Fitting a minibinder to a dockerin's helices

A tyrosine stands out from one helix of this binding site, a broad aromatic ring on a surface made largely of alanines, valines and leucines. It belongs to a dockerin domain-containing protein from Ruminococcus flavefaciens, the target of a 70-residue minibinder.

The target sequence: MDDQFLLGDVNGDKQINAVDVLSVLAYYALIFTDKDGDYNQQQKKPADVNNDGAINAVDVSNILAYYAYVSTTKENVAALEEYIKTK

The starting binder: MLKVSKEIAKAMVPLAKEAAAINGWDVTVKAKPKGDGTSTLTFNAKNKETGVTVPLTAEVDDASVADLQS

Folding the sequences together gives this model.
Amino acid sequence: MDDQFLLGDVNGDKQINAVDVLSVLAYYALIFTDKDGDYNQQQKKPADVNNDGAINAVDVSNILAYYAYVSTTKENVAALEEYIKTK
Amino acid sequence: MLKVSKEIAKAMVPLAKEAAAINGWDVTVKAKPKGDGTSTLTFNAKNKETGVTVPLTAEVDDASVADLQS
């Protein structure tokens, strides 16, 4: 079974980067402006990084912070779910 | 590069600032026309404590978005 996902990786490229931050932000903006969101299940699961069943500003914020952490850390990069717990 | 409509880009600006503030980040926004009928919209997130700056850039399908800058 190969349907694993990486938290924060909404576009499925196995990296968590600016595209993922902006994608979740754009999705949240769609919902915030009373539009139907365009995420399928493969995007919703990794976007809900605190696993609370909602995709909102908290998830955007956590992915942003993690991307910055990865961008400034050269060794022993923690996984996103571990990073969020230690904040 | 992510592409968004002008309407969504307008909503993204205040939401990005709100979201970034949760973890102590300030967001400033710049928009620049590309000359092909689109604009680049850059969210510069700066951590208030460490000063680390992270640029996040999207493409907007309307060159007239200069008023999104803050």

All structures and outcomes here come from computer modelling, not measurement.

The binder's first helix lies across the target from Ala26 and Leu30 to Ser61 and Ala65, while its strands cover the target's Leu22, Leu64 and that tyrosine, Tyr67. A script chooses the edits, always on the binder. Each variant is built on, and compared with, the best design so far, called the incumbent.

Should I expect Met12 to Phe with Leu56 to Phe to boost binding? No, the prediction is a decline, and the incumbent stays. In the helix, Phe12 adds the target's Leu22 to its contacts with Leu25 and Ala26. On the third strand, Phe56 loses the target's Val21 and Tyr67, and the binder's Phe43 leaves Leu22. Rigid rings may fit less well here than the more pliable originals.

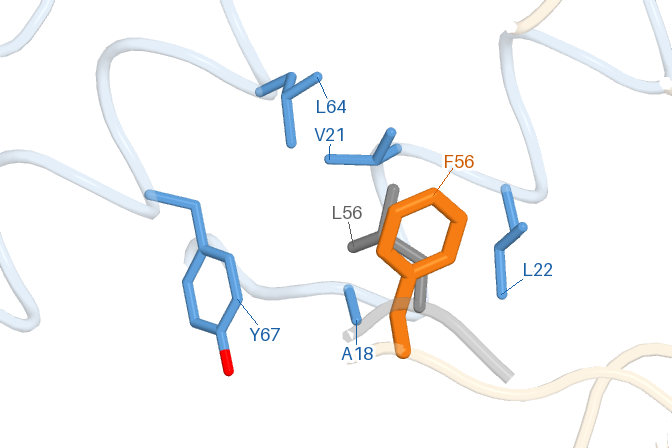
Leu56 to Phe beside target Ala18, Val21, Leu22, Leu64 and Tyr67, with the old side chain gray, the new one orange and the target's residues blue. The close-ups each come from a single predicted structure, whose polar contacts are dashed; the text follows the consensus of the predictions, so the two can differ.

I wonder whether Ala45 to Gly with Ala58 to Leu makes a weaker binder. Yes, a weaker one is predicted, so neither is kept. Leu58 reaches target Leu22, which alanine only grazes, but glycine gives up the methyl group resting on target Leu64 and may loosen the second strand. The binder's Leu56 also loses Tyr67.

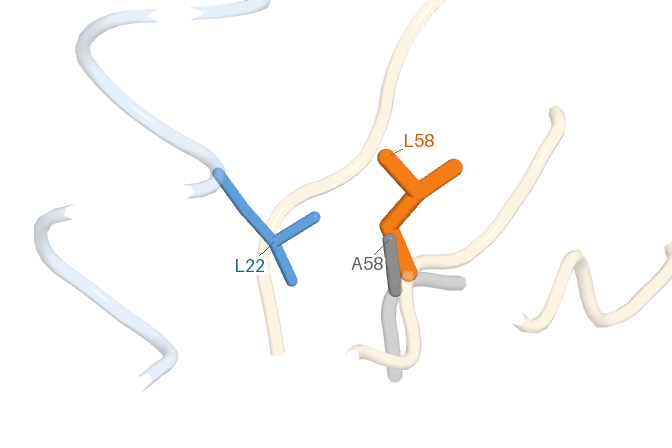
Ala58 to Leu next to target Leu22.

How do Ile8 to Glu, Ala16 to Phe and Thr38 to Glu affect the favourability of binding? It drops sharply in the model, leaving no reliable bound structure. Ile8 normally meets target Ala26 and Leu30, poor company for a charge, and a ring replacing Ala16 might crowd target Leu25. Thr38, in a loop, has no steady contact to lose. The incumbent stands.

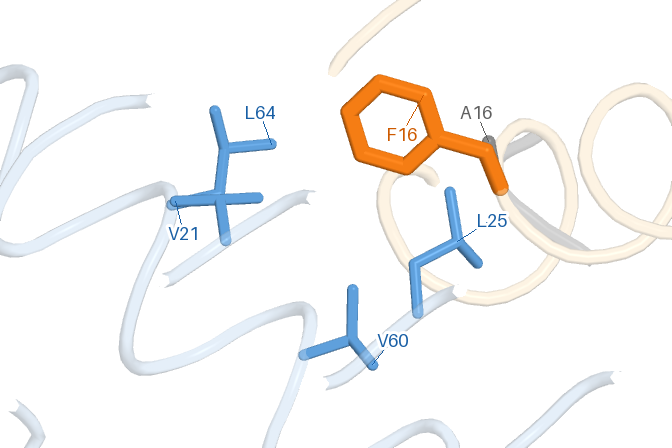
Ala16 to Phe among target Val21, Leu25, Val60 and Leu64.

Before I order Ala16 to Val with Phe43 to Tyr, do they hurt binding? Yes, predicted binding suffers, and both are dropped. Val16 touches target Leu25 just as alanine does, and Tyr43 adds Leu25 to its contact with Leu22. Possible costs are valine's poor fit to helices and a hydroxyl placed among leucines.

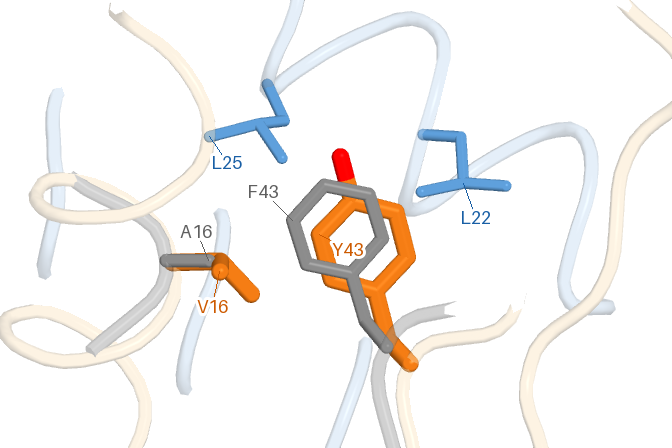
Phe43 to Tyr and Ala16 to Val against target Leu22 and Leu25.

Should I expect a boost from Met12 to Phe with Ala20 to Asn? No, expect a steep decline, with no trustworthy placement of the binder. Met12 ordinarily covers target Leu25 and Ala26, while Ala20 brushes Ser61 and Leu64. Both edits add bulk to the helix, which may keep it from settling. Neither carries forward.

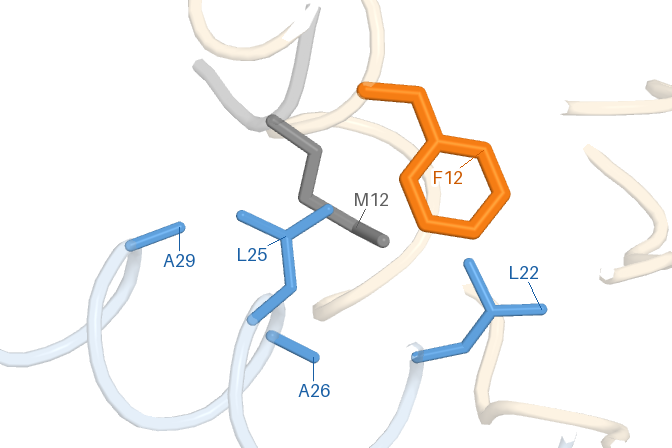
Met12 to Phe, laid onto the earlier design's pose, near target Leu22, Leu25, Ala26 and Ala29.

Might Ala45 to Phe with Leu56 to Ile weaken the binder? Not weaker, just about equivalent in the model, so the incumbent remains. Phe45 still meets target Leu64, and Ile56 holds Ala18, Val21 and Leu22 but loses Tyr67. Elsewhere, the binder's Glu18 gains a hydrogen bond to target Tyr28. Gains and losses may simply cancel.

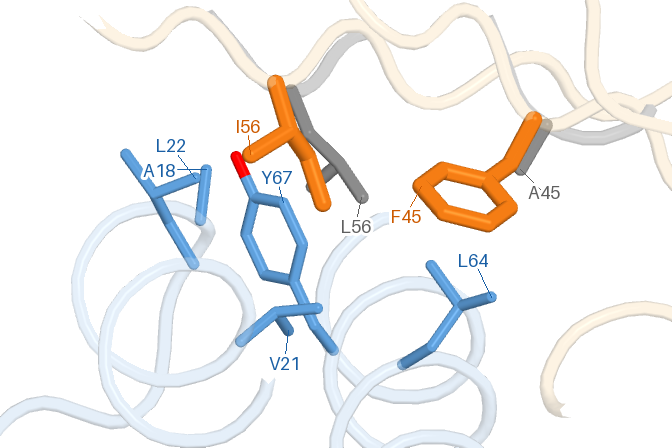
Leu56 to Ile and Ala45 to Phe with target Ala18, Val21, Leu22, Leu64 and Tyr67.

What do Glu18 to Ser, Ile22 to Thr and Leu56 to Ala do to the favourability of binding? The computed value plunges, no dependable complex emerges, and the variant is discarded. Glu18 only skims target Tyr28, but Ile22 covers the target's Ala57, Val58 and Ser61, and Leu56 spans Ala18 to Tyr67. Shrinking both probably removes too much nonpolar packing.

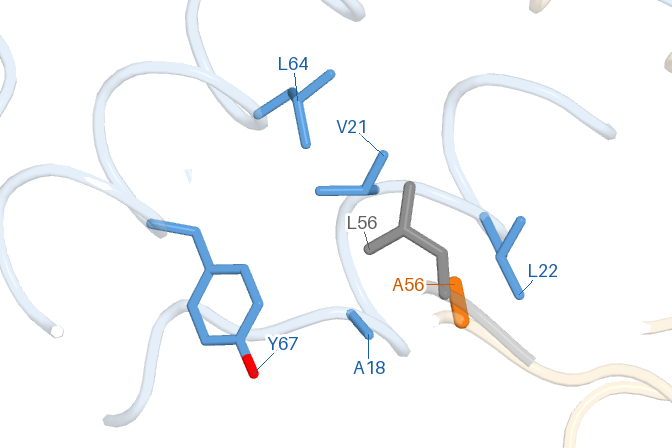
Leu56 to Ala facing target Ala18, Val21, Leu22, Leu64 and Tyr67.

Before Leu15 to Met and Ala19 to Gly go on the order sheet, do they hurt? Yes, badly, by prediction, and the model cannot place the binder with confidence. In the incumbent, which stays, Leu15 nestles against target Tyr28, Ala29 and Phe32, and Ala19 against Ala57 and Val60. Glycine removes that methyl group and could unsettle the helix where its backbone hydrogen-bonds to target Ser61.

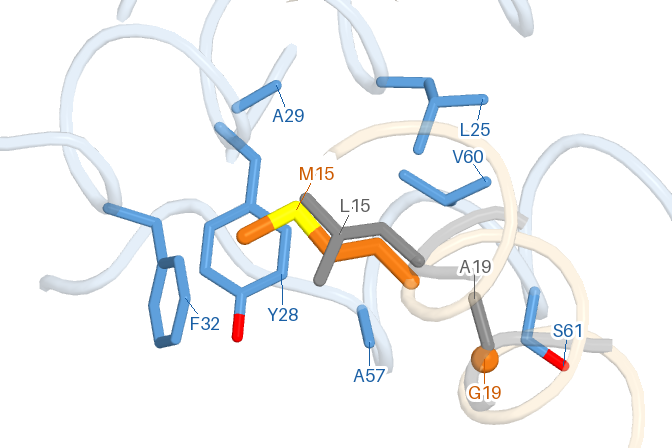
Leu15 to Met and Ala19 to Gly along target Leu25, Tyr28, Ala29, Phe32, Ala57, Val60 and Ser61.

Should I expect Asn23 to Asp with Trp25 to Phe to boost binding? Yes, a boost is predicted, and this variant becomes the incumbent. At the end of the helix, Asp23 still hydrogen-bonds to target Ser61, and its negative charge turns a hydrogen bond with Lys87 into a salt bridge. On the first strand, Phe25 keeps target Leu64 and Ala68 and adds Ala65, perhaps because the smaller ring sits closer. Either edit could be responsible.

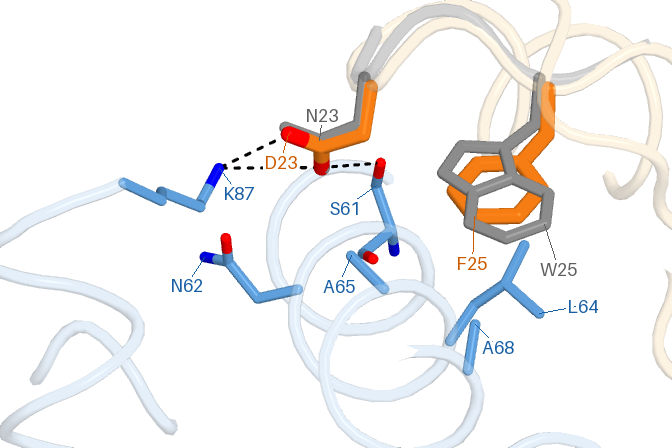
Asn23 to Asp and Trp25 to Phe with target Ser61, Asn62, Leu64, Ala65, Ala68 and Lys87.

I wonder whether Ala11 to Thr with Ala16 to Met makes a weaker binder. Not weaker; stronger, the model says, and both join the incumbent. Thr11 settles on target Ala29 and Thr33, which alanine hardly reaches. Met16 stretches from target Leu25 to Leu64, plausibly threading a gap that suits neither stubby valine nor rigid phenylalanine. The binder's Leu56 also gains Leu64 and Pro55 a backbone hydrogen bond to Tyr67, while Glu7 loses its salt bridge to target Lys35.

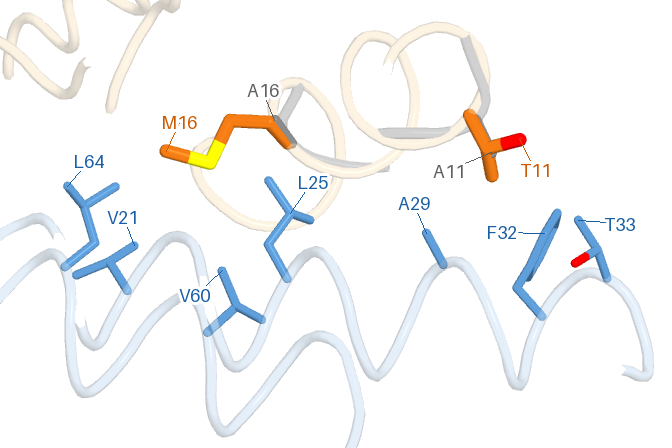
Ala16 to Met and Ala11 to Thr among target Val21, Leu25, Ala29, Phe32, Thr33, Val60 and Leu64.

How is the favourability of binding affected by Glu7 to Asp, Thr53 to Ile and Val54 to Leu? It is essentially unaffected in the model, and the incumbent holds. Positions 7 and 53 have no lasting target contact before or after. Leu54 lies on target Tyr67 and Ala68 as valine does, although the neighbouring Pro55 loses its hydrogen bond.

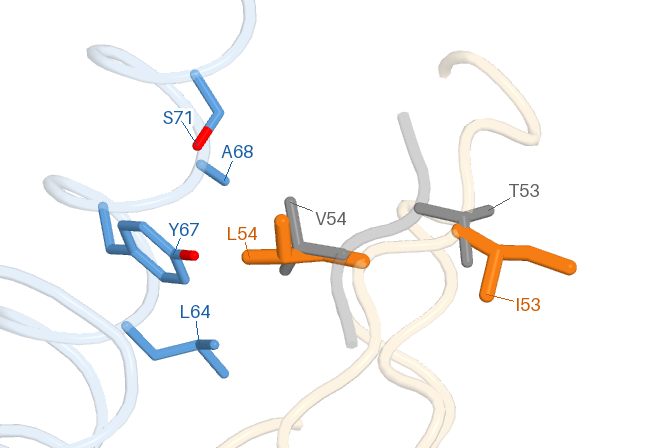
Val54 to Leu and Thr53 to Ile near target Leu64, Tyr67, Ala68 and Ser71.

Before I order Ala45 to Thr, Leu56 to Ala and Ala58 to Ile, do they hurt binding? Yes, the predicted loss is large, so all are dropped. Thr45 keeps target Leu64 and Ile58 reaches Leu22, but Ala56 lets go of Val21, Leu64 and Tyr67. The hollow left by leucine is the likeliest cause, consistent with the earlier variant carrying Ala56.

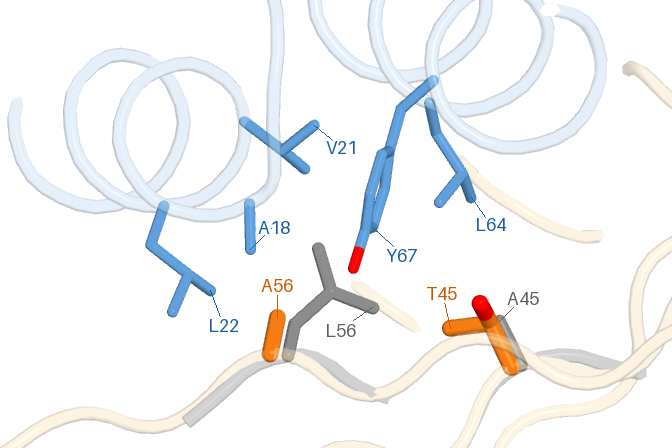
Leu56 to Ala and Ala45 to Thr with target Ala18, Val21, Leu22, Leu64 and Tyr67.

Should I expect Val4 to Thr with Pro55 to Lys to boost binding? No, expect a heavy decline, leaving the incumbent in place. Thr4 gives up a marginal touch on target Ala26. Lys55 only grazes target Ala18 and loses the backbone hydrogen bond to Tyr67, while the binder's Leu56 slips off Tyr67 and Met16 off Leu64. Proline's rigidity may help hold this strand in position.

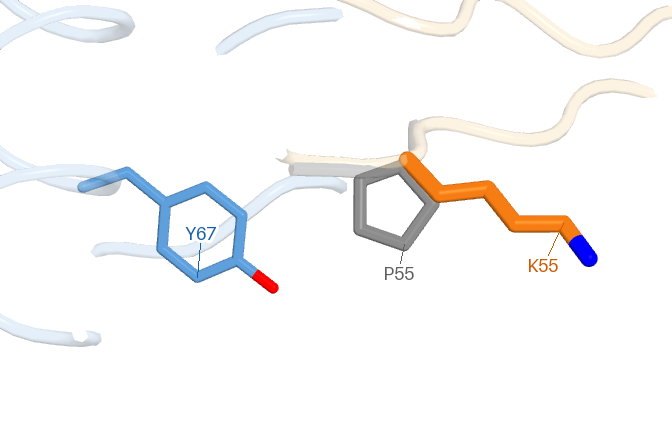
Pro55 to Lys beside target Tyr67.

Might Ile8 to Val with Val54 to Leu make this a weaker binder? No, the two designs are predicted to be about equal, and neither edit is adopted. Val8 keeps target Ala26 but loses Leu30, and Leu54 retains Tyr67 and Ala68. The binder's Pro55 and Leu56 both part from Tyr67, so losing those contacts probably cannot alone explain the previous decline.

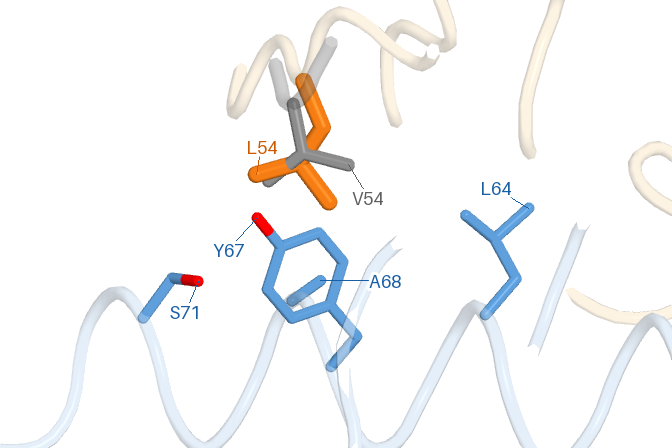
Val54 to Leu by target Leu64, Tyr67, Ala68 and Ser71.

How does the favourability of binding respond to Leu2 to Trp, Met16 to Ala and Pro55 to Lys? It falls a long way in the model, and the variant is set aside. Trp2 extends from target Leu22 to Val19 and Ser23, hydrogen-bonding to the Val19 backbone. But Ala16 cannot reach target Leu64, and Lys55 again lacks the bond to Tyr67. Those two edits may outweigh anything tryptophan adds.

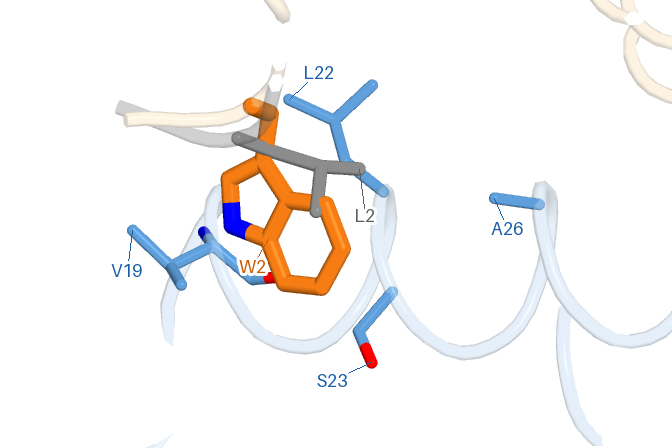
Leu2 to Trp against target Val19, Leu22, Ser23 and Ala26.

Before Ile8 to Val and Gln69 to Glu go on the order sheet, do they hurt? No, they are predicted to be essentially neutral, and the incumbent is retained. Val8 touches both target Ala26 and Leu30 this time, as isoleucine does. Position 69, in the binder's tail, makes no steady target contact with either side chain.

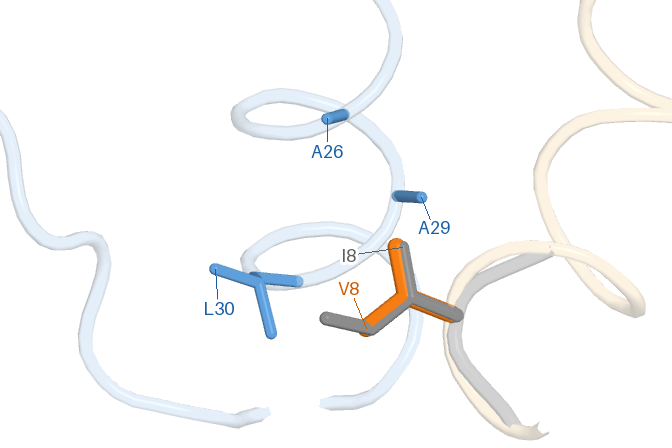
Ile8 to Val with target Ala26, Ala29 and Leu30.

Should I expect a boost from Ala45 to Met with Leu56 to Phe? No, a major decline is predicted, and neither is kept. Met45 adds target Ala68 to Leu64, while Phe56 loses Leu22. The binder's Phe25 comes off Leu64, and Val52 off Thr72. Enlarging both positions may crowd the strands and displace their neighbours.

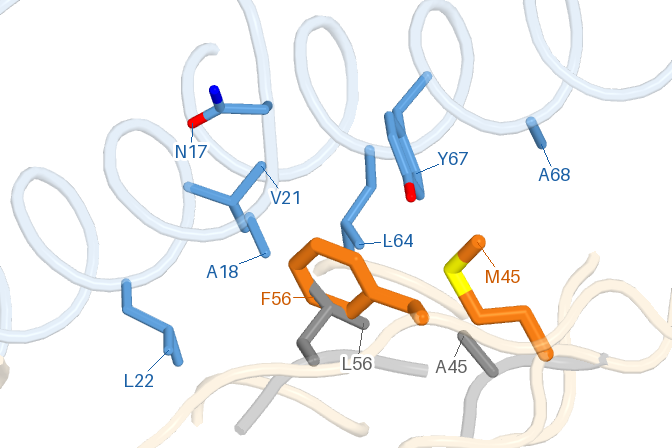
Leu56 to Phe and Ala45 to Met amid target Asn17, Ala18, Val21, Leu22, Leu64, Tyr67 and Ala68.

I wonder whether Ile8 to Phe with Ala58 to Ile makes a weaker binder. Yes, weaker in the model, so the incumbent continues. Phe8 adds target Ala29 to Ala26 and Leu30, but the binder's Thr11 loses Ala29, suggesting that they compete. Ile58 reaches target Leu22, yet every variant enlarging position 58 has declined, always alongside other edits.

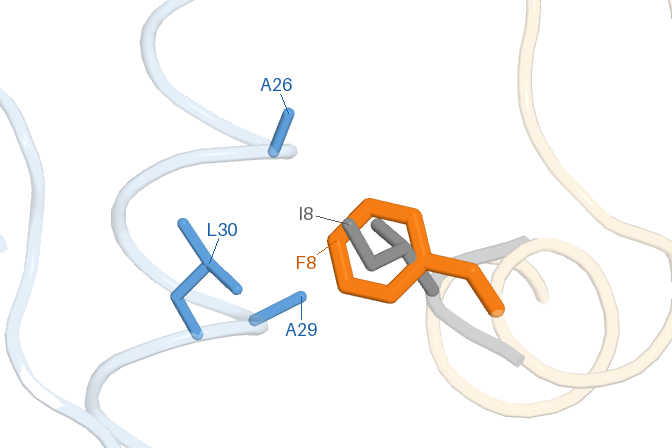
Ile8 to Phe over target Ala26, Ala29 and Leu30.

How is the favourability of binding affected by Met1 to Pro, Ile8 to Val and Ser39 to Ala? It goes up in the model, and this variant becomes the incumbent. Val8 keeps target Ala26 and loses Leu30, while positions 1 and 39 have no steady target contact before or after. The contacts do not explain the gain, and both earlier variants with Val8 are neutral.

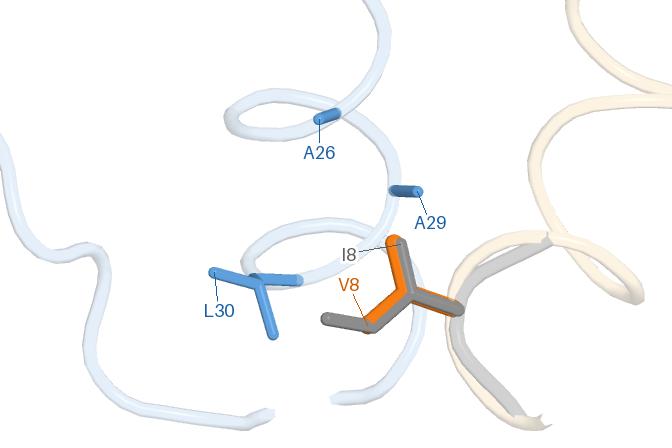
Ile8 to Val near target Ala26, Ala29 and Leu30.

That variant is the best overall, predicted to bind far better than the start, with a confidently modelled interface. It carries Pro1, Val8, Thr11, Met16, Asp23, Phe25 and Ala39.

The final binder: PLKVSKEVAKTMVPLMKEAAAIDGFDVTVKAKPKGDGTATLTFNAKNKETGVTVPLTAEVDDASVADLQS

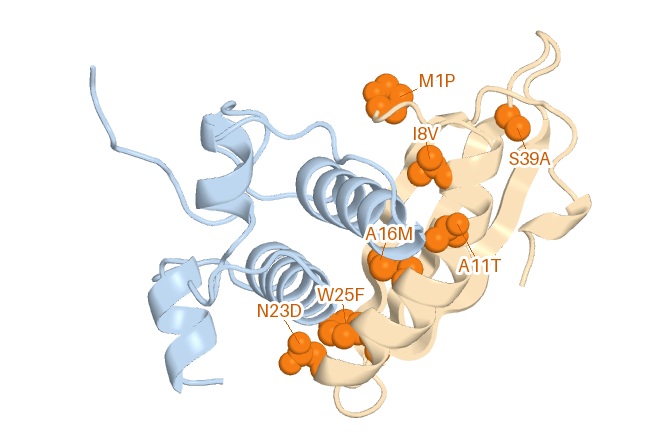
The final complex, with the target pale blue, the binder pale orange and side chains that differ from the start as orange spheres.

The predictions favor closely fitted nonpolar side chains across most of this target. On the binder's helix, that means Val or Ile at 8 over target Ala26, Met12 and Met16 over Leu25, Leu15 by Tyr28 and Phe32, and Ala19 and Ile22 around Ala57. Thr11 suits the target's Ala29 and Thr33, and Asp23 offers a polar partner to Ser61 and Lys87. On the strands, they favor Phe25 over target Leu64 and Ala68, Phe43 on Leu22, Val or Leu at 54 on Tyr67, proline at 55, and a medium aliphatic side chain at 56 reaching Ala18, Val21 and Leu22.

Since edits always come in groups, the warnings are provisional. The predictions argue against rings at 8, 12, 16 and 56, charge at 8 and 55, glycine at 19 and 45, alanine at 56 and extra bulk at 58. Larger side chains often touch more of this target without improving predicted binding, so the better choice is one that fills its gap and leaves its neighbours in place.